Target, an EVE domain-containing protein from a Nitrososphaeria archaeon (possibly one domain of it): MVKSYLLRIADQSNEAVIFERRCYYTSLKRRFSRGDYVFFLMKREADSIIGYGVVDSVKELADITDSEERDFCINNRRYTKIELSEVHRFERHLPLRLVFPGLHRLGRALHGLELNEIEVRRIFDLEKICMEDEELWRKYVELGRRAKIL

Starting design, a 92-residue minibinder: VPRRRRRRISSAEFRREMQKFLQNLQRIVDRYQREIRELRRRRRRDSDDDDDDDDDDDDDDEDSEEYRRAVNEFASEWYREMDKFREKVDRR

The two are predicted to dock like this:
């Protein structure tokens, strides 16, 4: 069964690792499987989904043989390497609170959050909206501001 | 995970459907804003006779069961409108 997760990116150097090298390092105790989707959350002005990847394989620290890579994992306390078969940037970053109105007040831990099929569909629905027309996208964003969800 | 074989509508049809979607969202937002203002007015009436105290404490509003219900209903209406829009643009 394919699962989907929300994974936080701490800074821009980690972003390059994901979208250029197709890997993500984590301390999460999730059982990632081949074919799983991972959606990348990064805070800029606000928490935003900036893209996604598809899991190819998962390596634990013991399976990482390159010494520099092992040192990186140990120094950053990230003992799981997720290798991605695909990575996809969204042209426009999707503010999380426009994807999930009303959930921002719950203080949910977002890193490692499993997303259900409906939530995944909402991410892609919103991405489609923002790609079709900038004027209509701006109107959508303004409605979010008026509703105080942004 | 988007499906590969979905039919596409024209750009003009998409724009018209999105404009309807945004109009529907505007009504939902306007109703939500009125409900929130009414809930805040009721709470102020319970405190003092003067409503110009400049007491800007939204914490109680956000934690009350009435505010939680309003937020949840608003989110549900928003999601329902997104689903309706998606169905029209995906031509199911």
């Amino acid at each position: 069964m394919v699962k989907s997760y929300l994974l936080r990116i701490a800074d821009q150097s980690n972003e390059a690792v994901i979208f250029e090298r197709r890997c993500y390092y984590t301390s999460l105790k999730r059982r990632f499987s081949r074919g799983d989707y991972v959606f990348f959350l990064m805070k800029r002005e606000a928490d935003s989904i900036i893209g996604y990847g598809v899991v190819d394989s998962v390596k634990e620290l013991a399976d990482i043989t390159d010494s520099e890579e092992r040192d990186f994992c140990i120094n950053n306390r990230r003992y799981t390497k997720i290798e991605l078969s695909e990575v996809h940037r969204f042209e426009r970053h999707l503010p999380l609170r426009l994807v999930f109105p009303g959930l921002h007040r719950l203080g949910r831990a977002l890193h490692g959050l499993e997303l259900n099929e409906i939530e995944v569909r909402r991410i892609f629905d919103l991405e489609k909206i923002c790609m079709e027309d900038e004027e209509l996208w701006r109107k959508y964003v303004e409605l979010g501001r008026r509703a105080k969800i942004l | 995970v988007p499906r590969r074989r979905r039919r596409r509508i024209s750009s003009a049809e998409f724009r018209r459907e999105m404009q309807k979607f945004l109009q529907n969202l505007q009504r939902i937002v306007d109703r939500y804003q009125r409900e929130i203002r009414e809930l805040r007015r009721r709470r102020r009436r319970d405190s003092d006779d003067d409503d110009d105290d400049d007491d800007d404490d939204d914490d109680d509003d956000e934690d009350s069961e009435e505010y939680r219900r309003a937020v949840n209903e608003f989110a549900s209406e928003w999601y329902r409108e997104m689903d309706k829009f998606r169905e029209k643009v995906d031509r199911r």

The site was largely helical. It included a mostly hydrophobic stretch formed by the target's I129, L136, Y140, L143 and A147, a loop carrying P101 and G102, and a charged patch containing R121, R122, D125 and K128. The binder lay against it with two helices. Below, residues numbered up to 92 belong to the binder, and those with higher numbers to the target. However plausible they seem, all structures and binding effects here were computed, not measured.

Trial 1 combined R15E and E62V, which in silico lowered affinity sharply from the starting design. In the first helix, R15 had formed a salt bridge with the target's D133 and rested on L136, while E62 had no lasting contact. The variant could not be placed reliably on the target. Putting a carboxylate beside D133 was the likely problem, although neither mutation was tested alone.

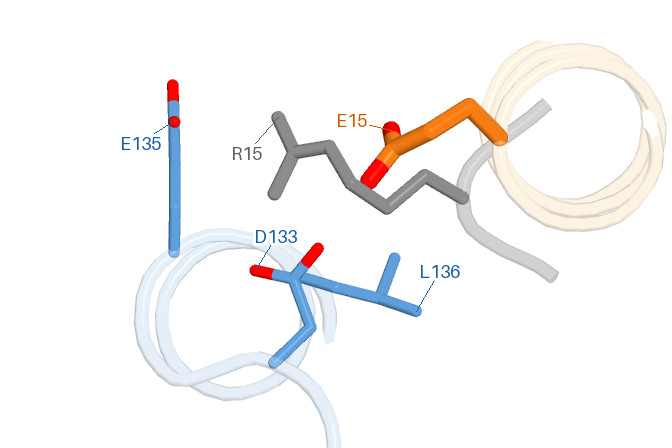
R15E, with the old side chain in gray, the new one in orange and target residues D133, E135 and L136 in blue. Throughout, dashed lines are the polar contacts of just the one model drawn; the text counts only contacts that most of the models share.

For the D63E and V89E variant of trial 2, the predicted strength of binding shrank. Position 63 made no steady contact either way. E89, unlike the valine, reached the target's K128 to form a salt bridge, but it also sat near the negative D125. Neighbouring salt bridges rearranged: the binder's R86 and D90 lost D125 and K128, while D83 and D90 gained R122 and R121. The new pairings apparently did not repay the repulsion and the losses.

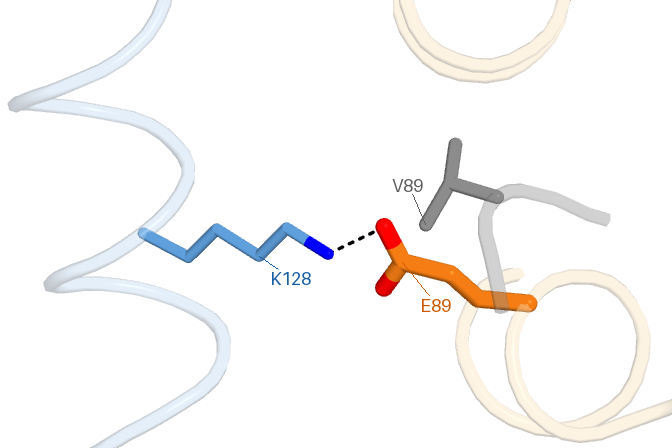
V89E beside target residue K128.

In the presence of Q33W and W78Y, in trial 3, modelled binding appeared greatly diminished. Q33 had hydrogen-bonded to the backbone of the target's R146. W78, in the second helix, had nestled among P101, Y140, L143 and I149 and hydrogen-bonded to Y140. No dependable complex emerged. Tyrosine may have been too small to replace the indole ring, but the added bulk at 33 could also have contributed.

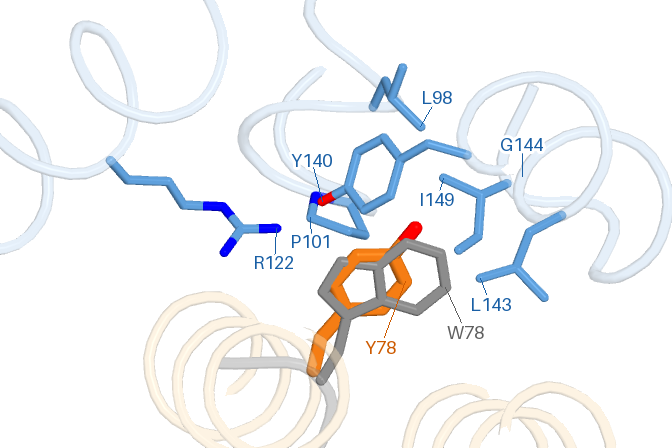
W78Y among target residues including P101, Y140, L143 and I149.

Trial 4 introduced L22A and Q33N, which made predicted binding much weaker. L22 had reached from the first helix to the target's L136, K139, Y140 and L143. The variant's position was uncertain, but alanine would be expected to leave a gap there, and asparagine might fall short of the R146 backbone that glutamine had reached.

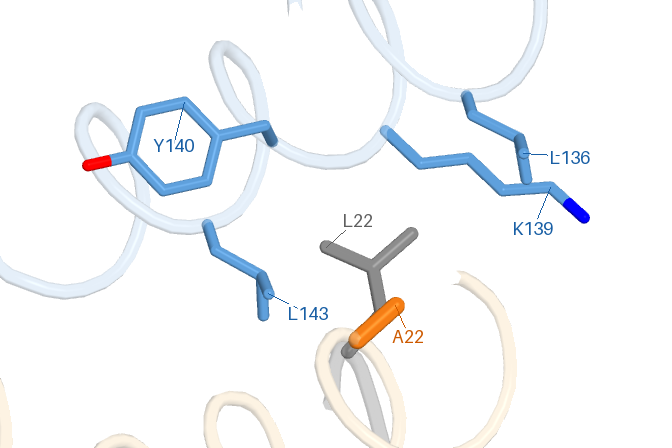
L22A, laid onto the earlier design's pose, with target residues L136, K139, Y140 and L143.

In trial 5, M18N and F74L were computed to cut affinity severely. M18 had lain against the target's I129 and L136, and F74 against A147, and no convincing binding mode was found without them. One mutation made a hydrophobic contact polar and the other shrank a side chain, so either or both could have been responsible.

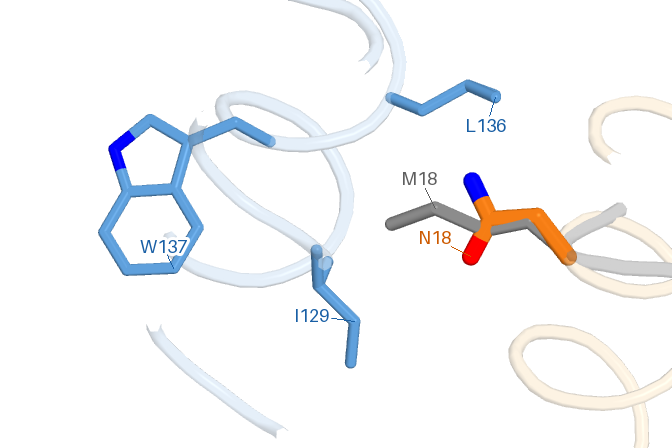
M18N, laid onto the earlier design's pose, with target residues I129, L136 and W137.

For the W78I and V89D variant of trial 6, computed binding strength fell steeply, and the binder found no well-defined place on the target. Isoleucine offers neither tryptophan's broad face nor its hydrogen bond to the target's Y140, and an acid at 89 may again have been uncomfortable near D125. The starting design remained the current lead.

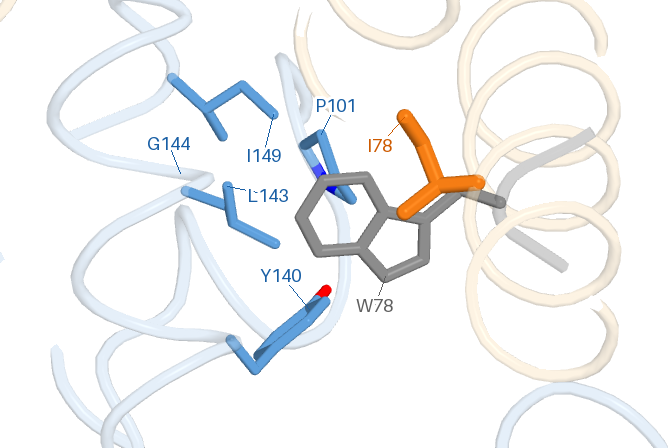
W78I with target residues P101, Y140, L143, G144 and I149.

With Y79E in trial 7, modelled binding appeared enhanced. In the second helix, Y79 had leaned on the target's F100, P101 and R122. Glutamate kept the P101 contact, accepted a hydrogen bond from the G102 backbone and formed a salt bridge with R122. A backbone amide and an arginine are natural partners for a carboxylate, which probably explained the gain. The first helix also picked up some packing, although D90 lost its bridge to K128. This variant became the current lead.

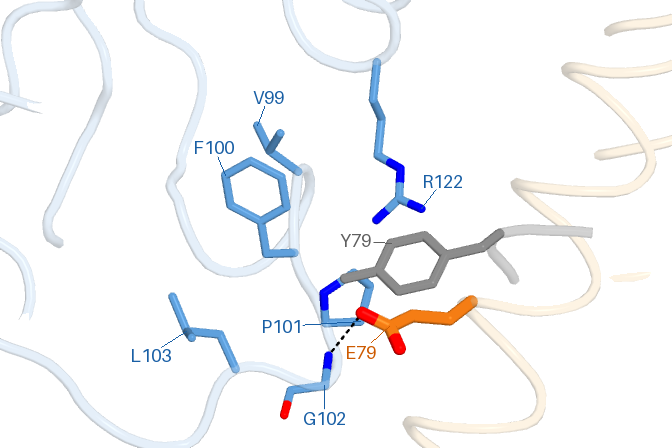
Y79E with target residues including F100, P101, G102 and R122.

D83G, in trial 8, made predicted binding essentially no different. In the current lead, D83 formed a salt bridge with the target's R122, whereas glycine made no steady contact. That bridge seemed dispensable, perhaps because E79 already engaged the same arginine. The mutation was not kept.

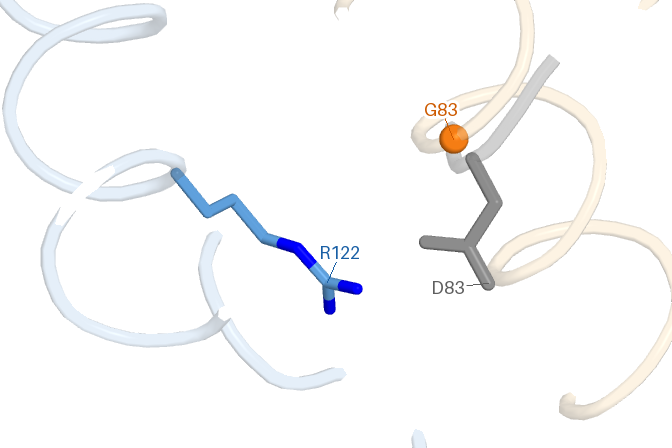
D83G beside target residue R122.

In silico, the E79G mutation of trial 9 lowered affinity. Glycine only grazed the target's R122, giving up the salt bridge, the hydrogen bond to G102 and the packing on P101. Glycine can also destabilize a helix, but it had been tolerated one turn away at 83, so the lost contacts were the likelier cause.

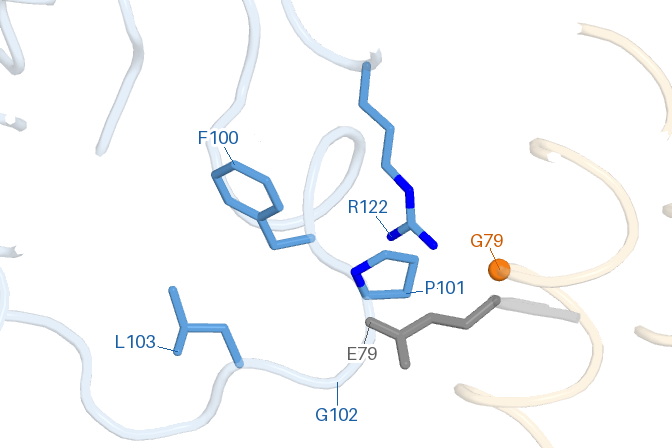
E79G with target residues F100 to L103 and R122.

For the Q33M and E79K variant of trial 10, the expected strength of binding declined. M33 traded hydrogen bonding with the target's R146 for packing on A147. K79 merely brushed P101 and R122, and D90 lost a salt bridge to R121. Lysine cannot accept a hydrogen bond and shares arginine's charge, so it plausibly suited this spot poorly, though Q33M may have shared the blame.

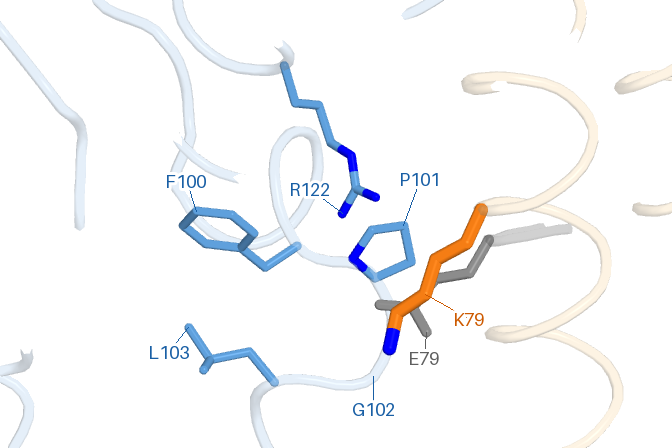
E79K with target residues including P101, G102 and R122.

In the presence of W78M and M82T, in trial 11, predicted binding appeared drastically reduced. Besides the extensive contacts of W78, the current lead had M82 lying against the target's V99, P101, R122 and L126. The variant gave no trustworthy complex. Shrinking two side chains a helical turn apart probably hollowed out the middle of the interface.

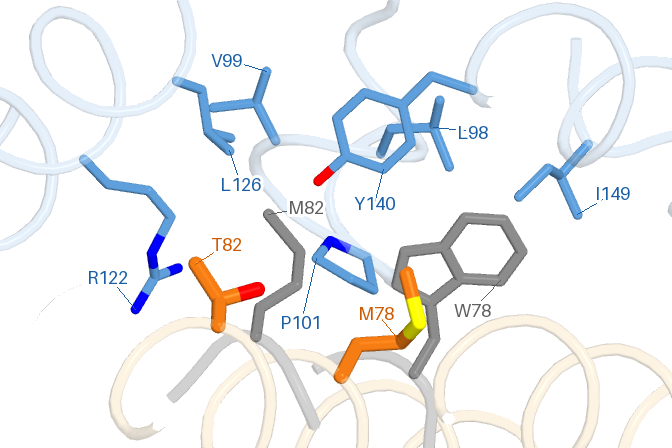
W78M and M82T with target residues including V99, P101, L126, Y140 and I149.

Trial 12 paired E79N with R86I, which made computed binding stronger. N79 replaced glutamate's interactions with hydrogen bonds to the target's P101 backbone and R122, suggesting that a negative charge was not essential there. R86 had lain against R121 and D125, and isoleucine kept both contacts and added R122. Removing a positive charge beside these arginines may have helped, but the credit could not be divided. Both mutations passed into the current lead.

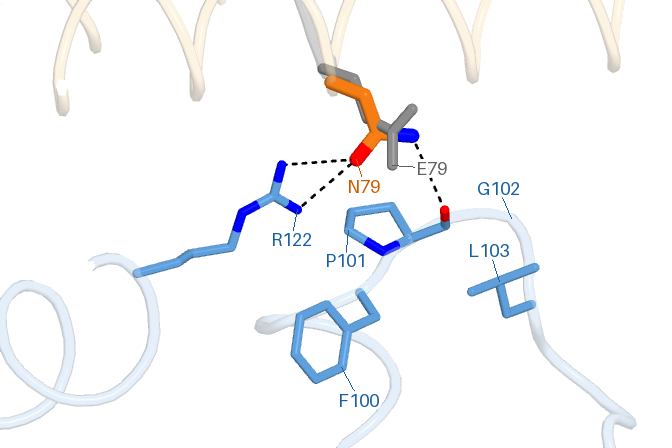
E79N with target residues F100 to L103 and R122.

In trial 13, W78M alone was predicted to lower affinity drastically. Tryptophan had touched the target's P101, Y140, L143, G144 and I149, and with methionine the binder could not be positioned with confidence. This isolated position 78. Hydrophobicity seemed insufficient without the large, rigid ring, and perhaps its hydrogen bond to Y140, a reading consistent with the tyrosine and isoleucine variants too.

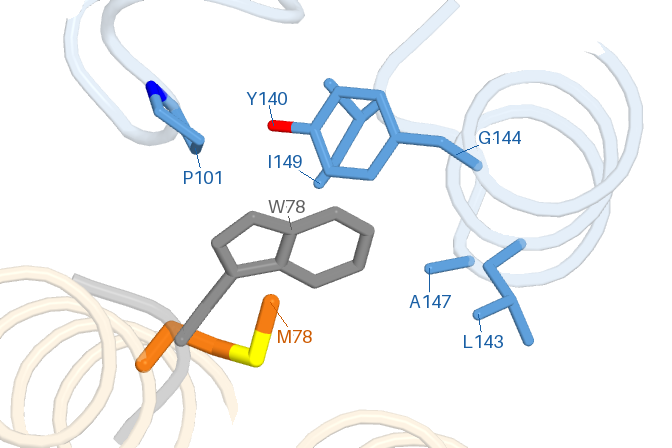
W78M, laid onto the earlier design's pose, with target residues including P101, Y140, L143 and I149.

For the V89R variant of trial 14, modelled binding strength shrank greatly. Valine had only skimmed the target's D125. Arginine formed a salt bridge with it but approached the positive K128, and I86 lost its packing on D125. The charges mirrored trial 2: between D125 and K128, either sign met a repulsive neighbour along with a partner. That may explain the direction of the change, though the contacts hardly accounted for its size.

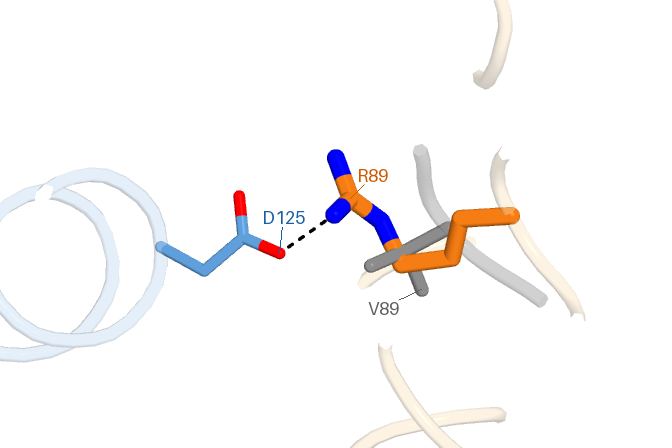
V89R beside target residue D125.

With S11Y and D90F in trial 15, predicted binding appeared enhanced. S11 had made no lasting contact, whereas Y11 rested on the target's D133 and hydrogen-bonded to it. D90 had bridged to R121 while sitting near the like-charged D125. F90 instead lay across D125, K128 and I129, showing how the carbon portions of charged side chains can serve as a packing surface. The binder's R4 and R5 also gained contacts with F124 and R121, while a few others were lost. Either mutation could have driven the gain, and both joined the current lead.

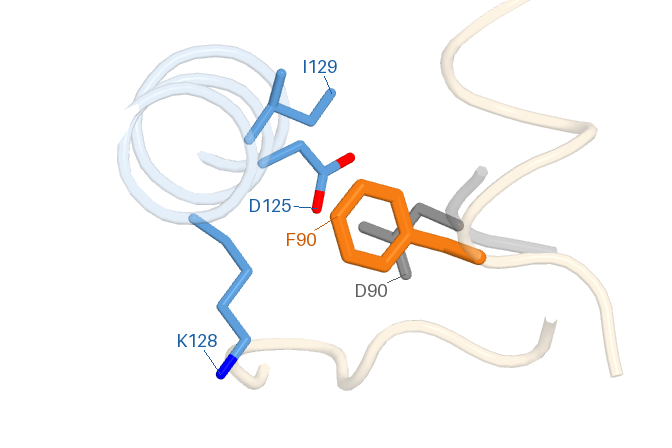
D90F, with the old binder laid onto the new pose, beside target residues D125, K128 and I129.

V71I, in trial 16, made no appreciable difference to computed binding. Both side chains touched the target's R105, so the extra carbon found no new partner, and F74 lost contact with I149. Valine was retained.

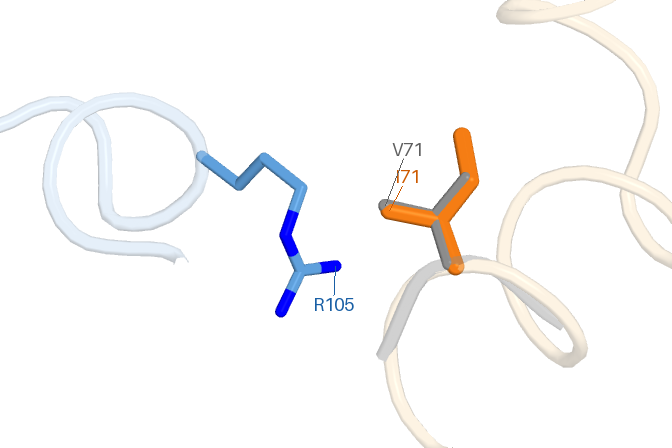
V71I beside target residue R105.

In silico, R4L and V71Y in trial 17 left affinity about the same. In the binder's N-terminal loop, L4 preserved the contact with the target's F124 but surrendered a salt bridge to E127. Y71 exchanged R105 for packing on G102 and a hydrogen bond to its backbone. Gains and losses may have cancelled, or neither position mattered much. Neither mutation was kept.

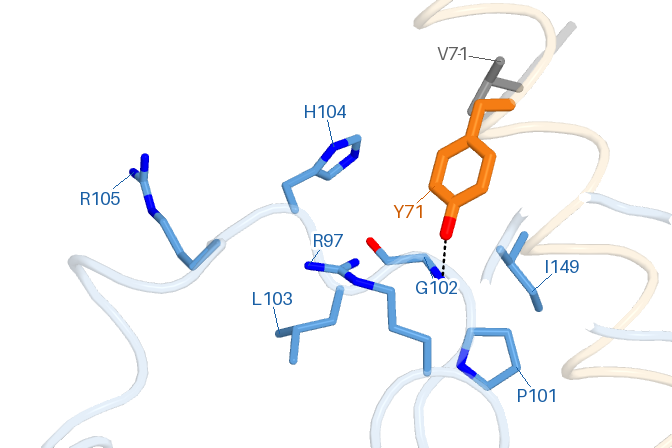
V71Y with target residues including P101, G102, H104 and R105.

The best design came from trial 15. It carried S11Y, Y79N, R86I and D90F, and was predicted to bind far better than the start: VPRRRRRRISYAEFRREMQKFLQNLQRIVDRYQREIRELRRRRRRDSDDDDDDDDDDDDDDEDSEEYRRAVNEFASEWNREMDKFIEKVFRR

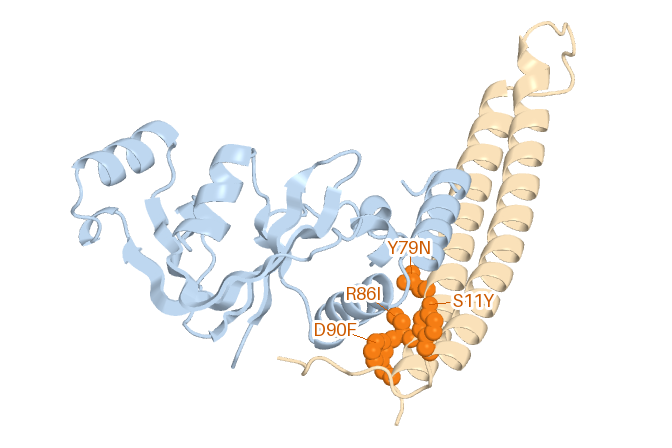
The final complex, with the target in pale blue, the binder in pale orange and side chains that differ from the start as orange spheres.

For this target, the predictions favored a hydrophobic core built around the binder's W78, set among the target's P101, Y140, L143 and I149. They also favored keeping large nonpolar side chains at 18, 22, 74 and 82, arginine at 15 opposite D133 and glutamine at 33 near R146, though that evidence came only from paired mutations. Position 79 did best with a polar side chain able to engage both the target's loop backbone and R122. Hydrophobic residues at 86 and 90 and tyrosine at 11 belonged to favorable pairs, while 4, 71 and 83 tolerated the changes tried. The predictions argued against shrinking the core side chains, placing glycine or lysine at 79, and putting either charge at 89, where a new salt bridge came with a like charge next door.